The target is repeat 2 of Stf, the side tail fibre protein of bacteriophage lambda. The site is a patch of loops and neighbouring strands, and the binder is a 119-residue nanobody.

Target sequence: MSATYEPIATTTASGSANSITFSSISSAYTDLVLIANGQVATAANMYLQFGNGSIDTGSNYSDTRLIAEGVGSPSSSRASSATYIRLDGYAFWRTSYSAMNIIQIQNYSNTTTNKTALIRSGNGSGGVDAIVGLWRSTSAINTIKFGTIGGANISSGSTFTLYGIKAE

Starting nanobody: EVQLVESGGGLVQPGGSLRLSCAASGRTVSRLSVGWFRQAPGQEREFVALIFPDTDYTDYSDSAKGRFTISRDNAKNTVYLQMNSLKPEDTGVYFCAALEEDGLQWQYWGQGTQVTVSS

Computed backbone of the complex, before any changes:
Amino acid sequence: MSATYEPIATTTASGSANSITFSSISSAYTDLVLIANGQVATAANMYLQFGNGSIDTGSNYSDTRLIAEGVGSPSSSRASSATYIRLDGYAFWRTSYSAMNIIQIQNYSNTTTNKTALIRSGNGSGGVDAIVGLWRSTSAINTIKFGTIGGANISSGSTFTLYGIKAE
Amino acid sequence: EVQLVESGGGLVQPGGSLRLSCAASGRTVSRLSVGWFRQAPGQEREFVALIFPDTDYTDYSDSAKGRFTISRDNAKNTVYLQMNSLKPEDTGVYFCAALEEDGLQWQYWGQGTQVTVSS
Repeated sequence: MSATYEPIATTTASGSANSITFSSISSAYTDLVLIANGQVATAANMYLQFGNGSIDTGSNYSDTRLIAEGVGSPSSSRASSATYIRLDGYAFWRTSYSAMNIIQIQNYSNTTTNKTALIRSGNGSGGVDAIVGLWRSTSAINTIKFGTIGGANISSGSTFTLYGIKAE
Repeated sequence: EVQLVESGGGLVQPGGSLRLSCAASGRTVSRLSVGWFRQAPGQEREFVALIFPDTDYTDYSDSAKGRFTISRDNAKNTVYLQMNSLKPEDTGVYFCAALEEDGLQWQYWGQGTQVTVSS
């Protein structure tokens, strides 16, 4: 009854697709957390897109990225008017080491403000990234797409778990 | 619009070396993911090597690892593939490809350069 994180859905990649989509996400929660863990057939940066009924593929996204390799100086970068939120820099998904992304979206179903995603991405083989994404839409989020930049397949056994958080 | 021009292919004996060049125009290579792909006759195009735009990180296919090195020269707006210890199995047309910052698929392709490794 008072669970902080309620599982909504889990997708396990088959190895034959370059993206996954959660559709018809309930508006019953206040916030969402998406946790991704896995590998890819060819090293790739990953992307995130949102939608209401269908994925928004327009130039309605921005992100700000702080990225570190663990040697040298960290760096920052930004995309504006992009068609997706970029989920990583140094912590990109690889062929032989699992990466992890934690994506938190507060007030995802509101109809008055743009949507902000707070993203932490890591790869133990080298990389830690902190990213803020923006979807410039006042539509509620009920669809989320996570995929590979460049179209590589997501390796079999990679997992994507969506949780809902309900404020009391 | 990004244009990519490959050069440096040729005929080489097994164990030899070649350096392929991918000269870019229309965009700086430091803002692009750049990859090398190859295609042997009658086979599908396969991934060889990749360099990312925000980092110096590189990745290679299993067949290229340890023998090939991808690198970027920002002053010349060019990406290179140094190929050492070449084998007959490396024969094919080598394509340079680029992924634009807001693209999801490899958008720009060169015309290809032929590499032939024969004894």

All structures and binding outcomes here are computed, and none is confirmed by measurement. Numbering runs sequentially along each chain, not by an antibody scheme. Residues are the nanobody's unless marked as the target's. Each variant alters the working design, the best so far.

## Variant 1

What follows from changing proline 53 to phenylalanine, aspartate 59 to glycine, glycine 103 to glutamine and glutamine 105 to glutamate?

Prediction: The variant scores above the start and becomes the working design. In CDR2, Phe53 gains packing against target Arg86, while Gly59 gives up a hydrogen bond and packing with target Ala43. In CDR3, Gln103 loses a backbone hydrogen bond to target Tyr84, and position 105 stays peripheral. The new packing may outweigh the losses, but no change is isolated.

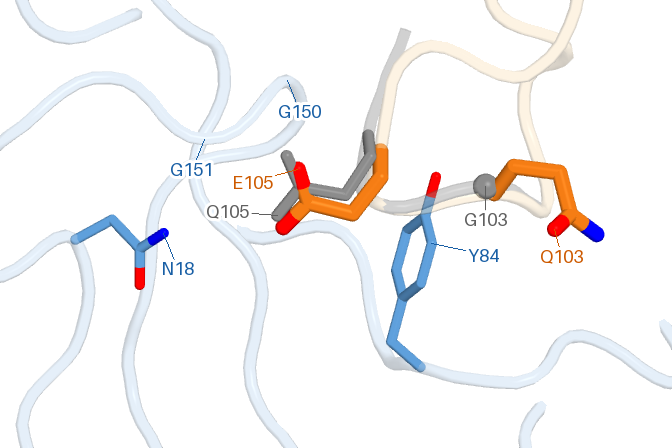
Glycine 103 to glutamine and glutamine 105 to glutamate near target Asn18, Tyr84 and Gly150, with old side chains gray, new ones orange and target residues blue. Throughout, dashed lines are the polar contacts of just the one model drawn; the discussion ignores those that don't recur across predictions.

## Variant 2

How does the design fare with phenylalanine 52 to proline, aspartate 54 to leucine, tyrosine 57 to leucine and leucine 104 to tyrosine?

Prediction: It scores far below the working design, with no reliable placement on the target. Two aromatic rings that meet target Phe92 disappear, and leucine cannot replace Asp54's salt bridge to target Arg86. Any of these could matter.

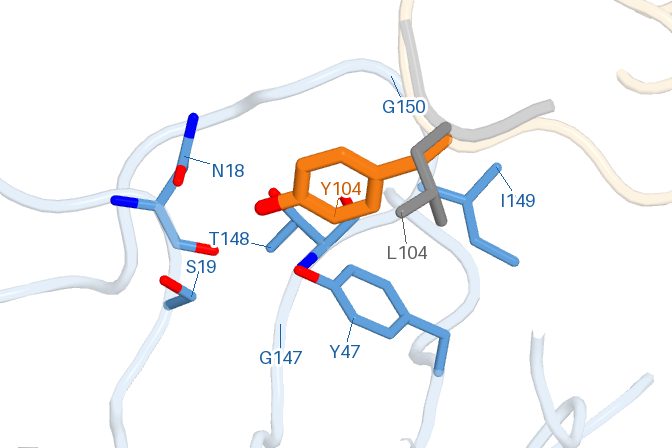
Leucine 104 to tyrosine, overlaid on the earlier pose, near target Tyr47 and Gly150.

## Variant 3

What about tyrosine 57 to glutamate, glutamate 101 to leucine and tryptophan 106 to phenylalanine?

Prediction: Binding is far less likely, by the model, and no trustworthy pose emerges. A charge replaces the ring against target Phe92, and phenylalanine lacks Trp106's hydrogen-bond donor for the target Gly150 backbone. The cause remains unresolved.

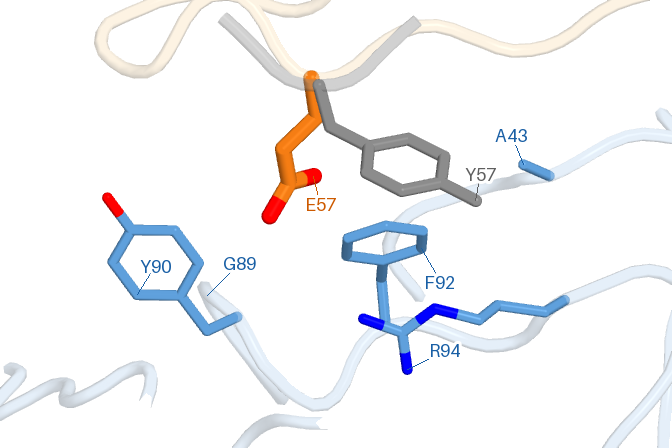
Tyrosine 57 to glutamate, overlaid on the earlier pose, near target Tyr90 and Phe92.

## Variant 4

Where do aspartate 54 to tyrosine, threonine 55 to aspartate, glutamate 101 to aspartate and leucine 104 to isoleucine lead?

Prediction: The variant scores far below the working design, its position uncertain. Losing the charge that pairs with target Arg86 may hurt, as may adding one where Thr55 rests on target Tyr90.

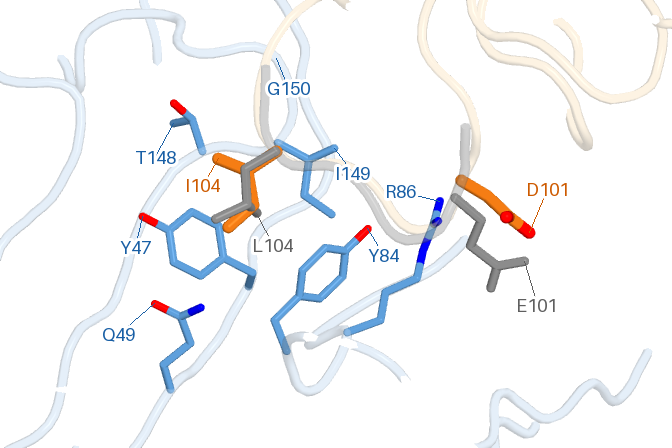
Leucine 104 to isoleucine and glutamate 101 to aspartate near target Tyr47 and Tyr84.

## Variant 5

What comes of phenylalanine 52 to aspartate, threonine 55 to asparagine, leucine 99 to tryptophan and leucine 104 to valine?

Prediction: This combination is much less likely to bind, by the model, and finds no clear pose. Aspartate seems poorly suited to Phe52's nonpolar neighbours, target Ala43, Ala44 and Phe92. Tryptophan may also crowd target Ile149, which Leu99 touches.

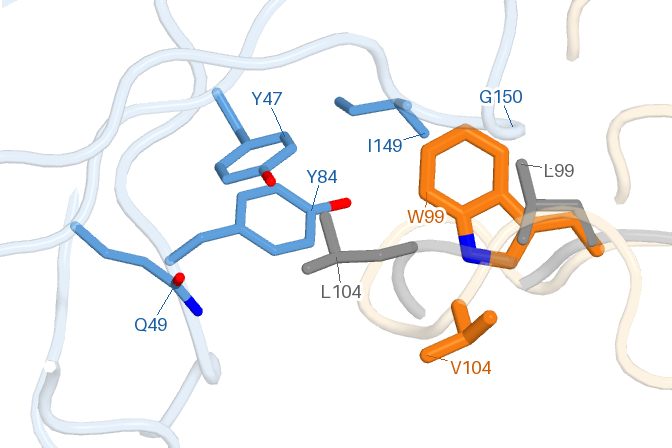
Leucine 104 to valine and leucine 99 to tryptophan, overlaid on the earlier pose, near target Tyr47 and Ile149.

## Variant 6

What does tyrosine 57 to alanine do alone?

Prediction: It scores above the working design and replaces it. Tyr57 lies against target Phe92, whereas Ala57 meets target Tyr90. Framework residues Phe37 and Phe47 gain contacts with target Thr42 and Thr95, respectively, and Leu104 adds a backbone hydrogen bond to target Gly151. The smaller side chain probably lets the nanobody settle closer.

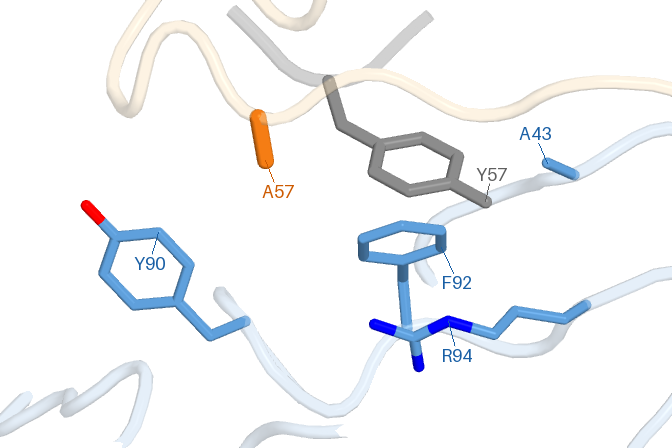
Tyrosine 57 to alanine near target Tyr90 and Phe92.

## Variant 7

How do phenylalanine 52 to tyrosine and tryptophan 106 to phenylalanine fare together?

Prediction: The pair scores far below the working design and cannot be placed reliably. Phe52 sits against target Ala44, Asn45 and Phe92, where an extra hydroxyl may not fit. Losing Trp106's hydrogen bond is another possible cause.

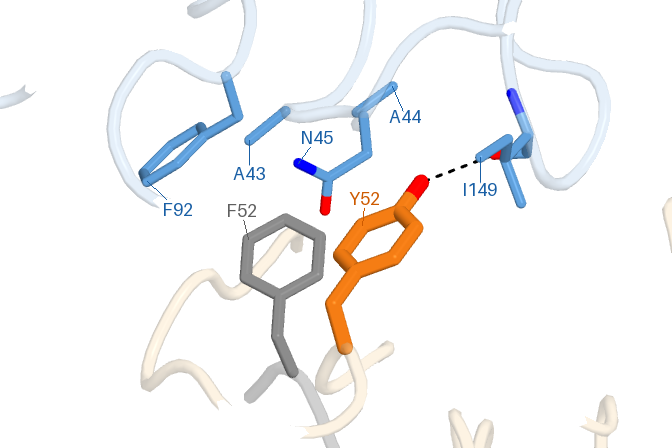
Phenylalanine 52 to tyrosine near target Ala44, Asn45 and Phe92.

## Variant 8

What if phenylalanine 52 to tyrosine comes with glutamate 101 to alanine?

Prediction: By the model, binding is far less likely, with no dependable pose. Glu101 bonds to target Tyr84 through its backbone, which alanine retains. Suspicion therefore falls on Tyr52, shared with variant 7, though it is never tested alone.

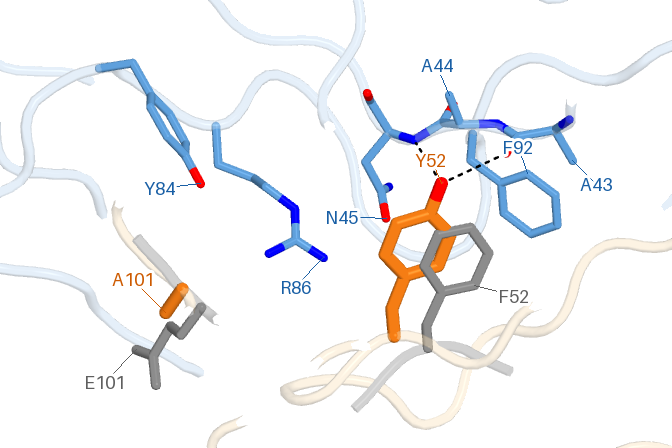
Phenylalanine 52 to tyrosine and glutamate 101 to alanine near target Phe92 and Tyr84.

## Variant 9

What follows from aspartate 54 to glutamate, glutamine 103 to glycine and tryptophan 106 to phenylalanine?

Prediction: This variant is more likely to bind, by the model, and becomes the working design. The longer Glu54 trades a salt bridge with target Arg86 for one with target Arg65 and hydrogen-bonds to target Ser77. Gly103 restores the backbone bond to target Tyr84. Phe106 loses its hydrogen bond but still covers target Gly150, so it is tolerated here, further implicating Tyr52 in variant 7.

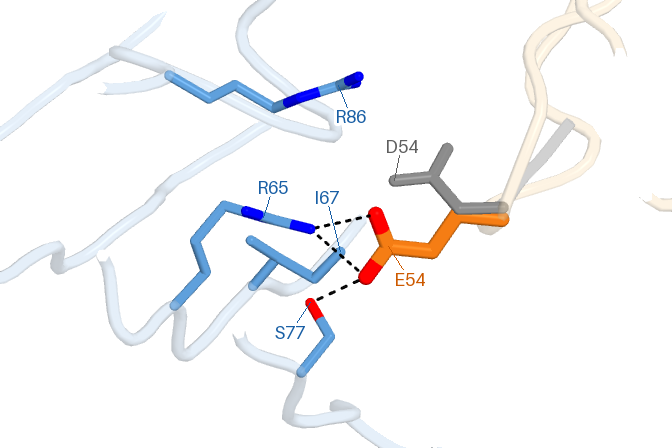
Aspartate 54 to glutamate near target Arg65, Ser77 and Arg86.

## Variant 10

What is the effect of leucine 104 to proline?

Prediction: It scores far below the working design, leaving no credible pose. Leu104 nestles against target Tyr47, Tyr84 and Ile149 and bonds backbone to backbone with target Gly150 and Gly151. Proline lacks an amide hydrogen and constrains the loop, probably disrupting both roles.

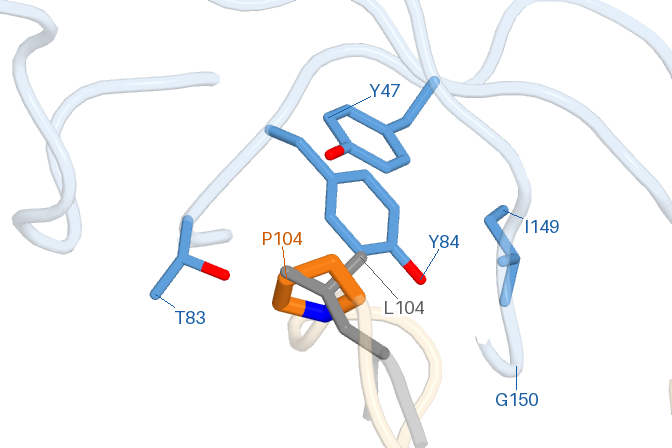
Leucine 104 to proline near target Tyr47, Tyr84 and Gly150.

## Variant 11

How about threonine 55 to valine with leucine 104 to valine?

Prediction: Binding becomes much less likely, by the model, and the pose is undetermined. Val55 lacks threonine's hydroxyl beside target Tyr90, while the shorter Val104 may underfill the space at target Tyr47 and Tyr84. Either could be responsible.

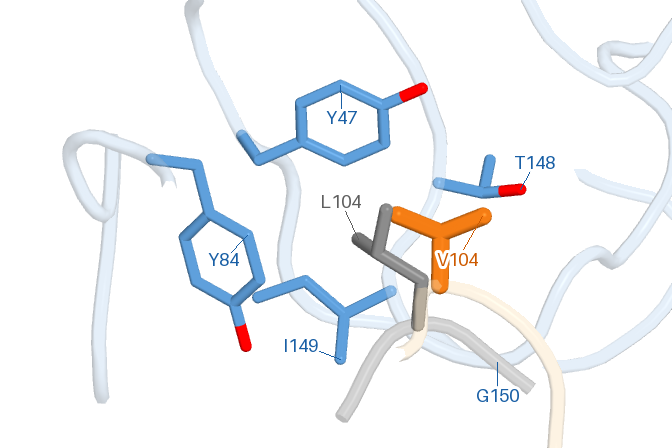
Leucine 104 to valine near target Tyr47, Tyr84 and Ile149.

## Variant 12

What results from phenylalanine 52 to tryptophan, glutamate 54 to asparagine, threonine 55 to isoleucine and glycine 103 to tyrosine?

Prediction: The result scores far below the working design and has no reliable pose. Neutral Asn54 cannot form the salt bridge to target Arg65, and added bulk may crowd target Phe92, Tyr90 and Tyr84.

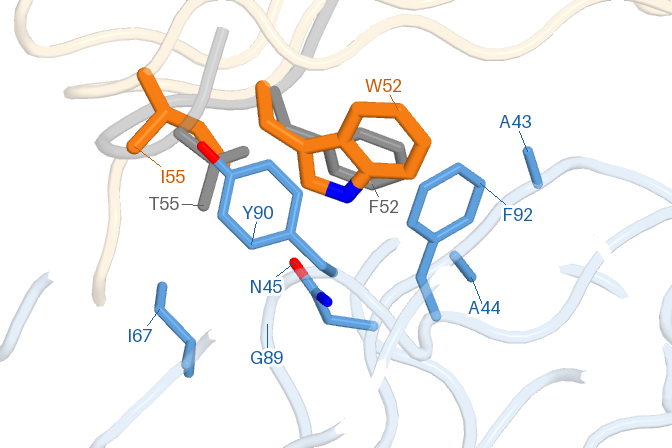
Phenylalanine 52 to tryptophan and threonine 55 to isoleucine, overlaid on the earlier pose, near target Phe92 and Tyr90.

## Variant 13

What do threonine 28 to serine, glutamate 100 to aspartate and aspartate 102 to serine do?

Prediction: They make binding far less likely, by the model, with no settled pose. The contacts do not explain this: Thr28 in CDR1 and Glu100 have no lasting target partner, and Asp102 only grazes target Thr83 and Tyr84.

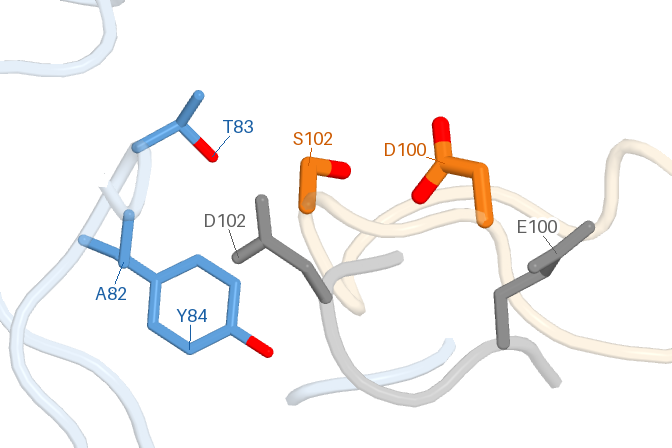
Aspartate 102 to serine and glutamate 100 to aspartate near target Thr83 and Tyr84.

## Variant 14

Where do glutamate 54 to aspartate and glycine 59 to glutamine lead?

Prediction: The variant scores far below the working design. Asp54 pairs with target Arg86 in place of target Arg65 and Ser77. Gln59 gains packing with target Ala43 and Phe92, but Ala57 loses its contact with the latter. Shorter reach at 54 or extra bulk at 59 may be the cost.

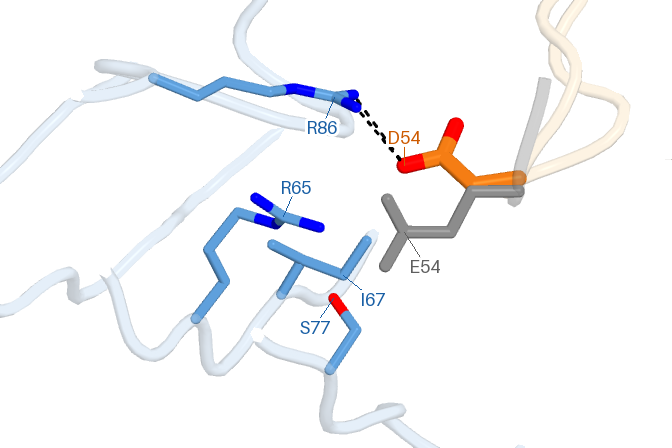
Glutamate 54 to aspartate near target Arg65, Ser77 and Arg86.

## Variant 15

What comes of serine 33 to aspartate and leucine 50 to isoleucine?

Prediction: The pair scores above the working design and is carried forward. Position 33 has no lasting target contact either way, and position 50 still only brushes target Ala43. However, Asp102 now packs against target Thr83 and hydrogen-bonds to its backbone and side chain, suggesting an indirect effect on CDR3.

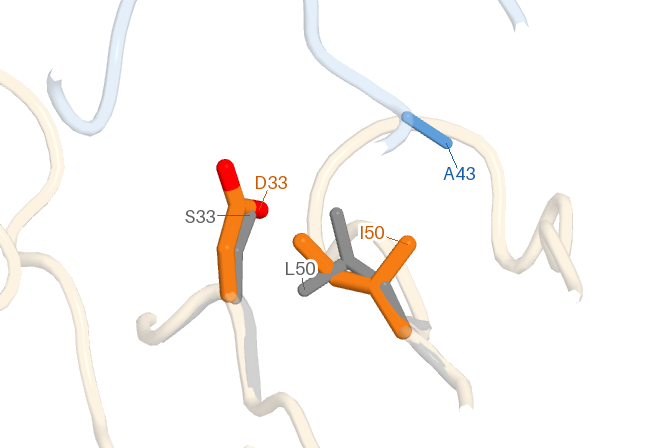
Leucine 50 to isoleucine and serine 33 to aspartate, with target Ala43.

## Variant 16

What about glutamate 54 to aspartate, threonine 55 to leucine, glycine 59 to aspartate and leucine 104 to isoleucine?

Prediction: By the model, this is far less likely to bind. Ile104 keeps leucine's contacts, Leu55 also reaches target Ile67, and Asp59 gains a salt bridge to target Arg94. Yet position 54 loses target Ser77, Phe47 loses target Ala43, and Asp102 loosens its hold on target Thr83. These losses may outweigh the gains.

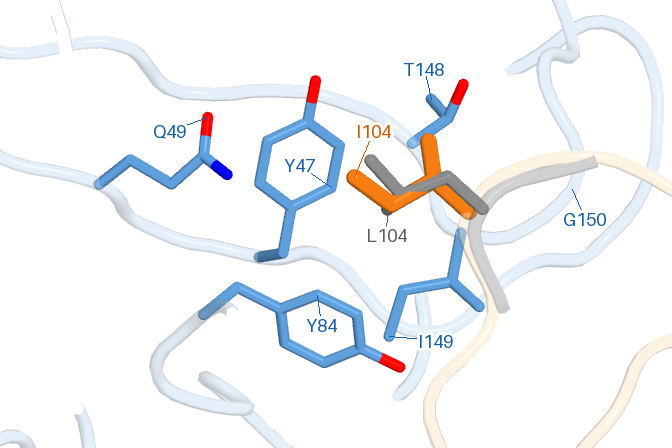
Leucine 104 to isoleucine near target Tyr47, Tyr84 and Gly150.

## Variant 17

How does the design fare with alanine 57 to leucine, leucine 99 to phenylalanine, glutamate 101 to methionine and aspartate 102 to threonine?

Prediction: It scores far below the working design, without a convincing pose. Leu57 may crowd target Tyr90 and Phe92, Phe99 may crowd target Ile149, and Thr102 may not reproduce aspartate's bonds to target Thr83.

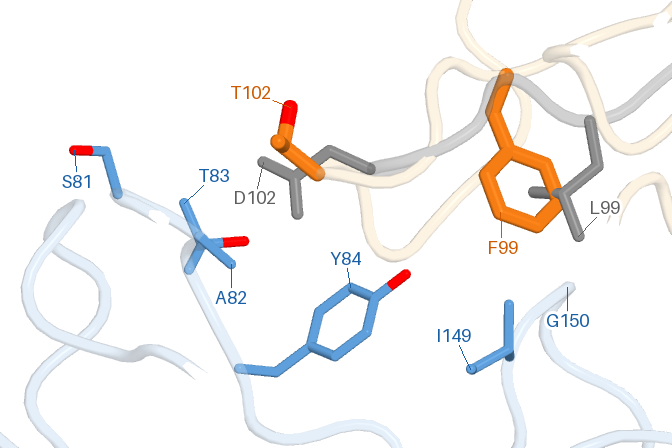
Aspartate 102 to threonine and leucine 99 to phenylalanine near target Thr83 and Ile149.

## Variant 18

What follows from glutamate 54 to aspartate, glycine 59 to aspartate, aspartate 102 to serine and glycine 103 to leucine?

Prediction: Binding is much less likely, by the model, even though Asp54 pairs with target Arg65 and Arg86, and Asp59 with target Arg94. Hydrogen bonds to target Ser77 and from position 103 to target Tyr84 vanish. Ser102 keeps just a backbone bond to target Thr83, and Leu99 leaves target Gly150. Extra salt bridges apparently cannot offset the looser fit.

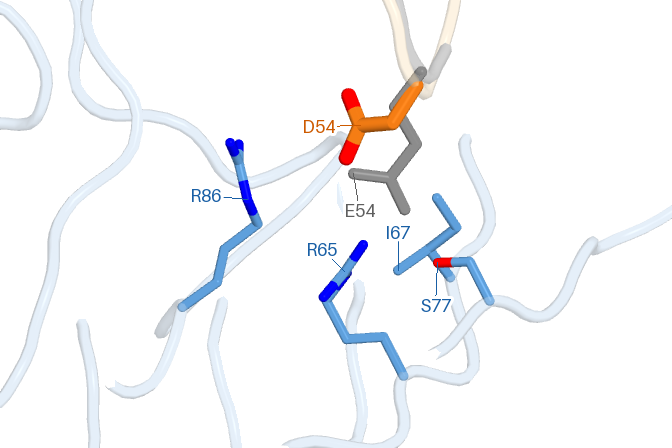
Glutamate 54 to aspartate near target Arg65, Ser77 and Arg86.

## The resulting design

Variant 15 is the best overall, scoring far above the start with a confidently modelled interface. It keeps Asp33, Ile50, Phe53, Glu54, Ala57, Gly59, Glu105 and Phe106, with position 103 back to glycine.

Final sequence: EVQLVESGGGLVQPGGSLRLSCAASGRTVSRLDVGWFRQAPGQEREFVAIIFFETDATGYSDSAKGRFTISRDNAKNTVYLQMNSLKPEDTGVYFCAALEEDGLEFQYWGQGTQVTVSS

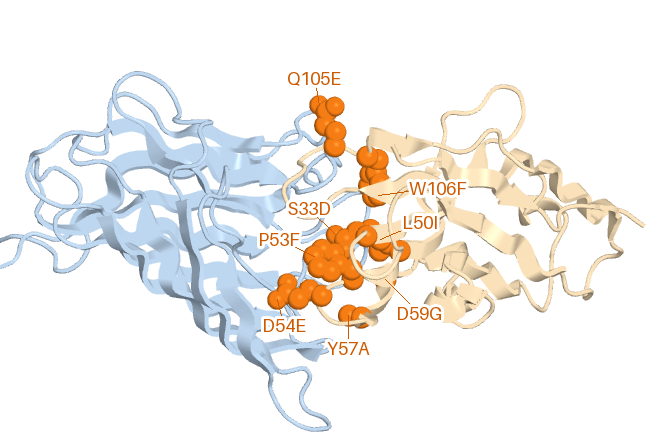
The final complex, with the target pale blue, the nanobody pale orange and side chains that differ from the start as orange spheres.

In CDR2, the predictions favor Phe52 against target Ala44, Asn45 and Phe92, an acid long enough at 54 to reach target Arg65 and Ser77, Thr55 on target Tyr90, and small residues at 57 and 59. Framework Phe37 and Phe47 supply aromatic packing around target Thr42.

In CDR3, they favor Leu104 against target Tyr47 and Tyr84, its backbone bonded to target Gly150 and Gly151. Leu99 and Phe106 add nonpolar packing around target Gly150, Asp102 bonds to target Thr83, and the backbones of Glu101 and Gly103 hold target Tyr84.

They weigh against proline at 104 and, less certainly, replacing Phe52, removing the charge at 54, or trading close fit for extra salt bridges. Only alanine at 57 and proline at 104 are tested alone, so the other preferences are inferred from combinations.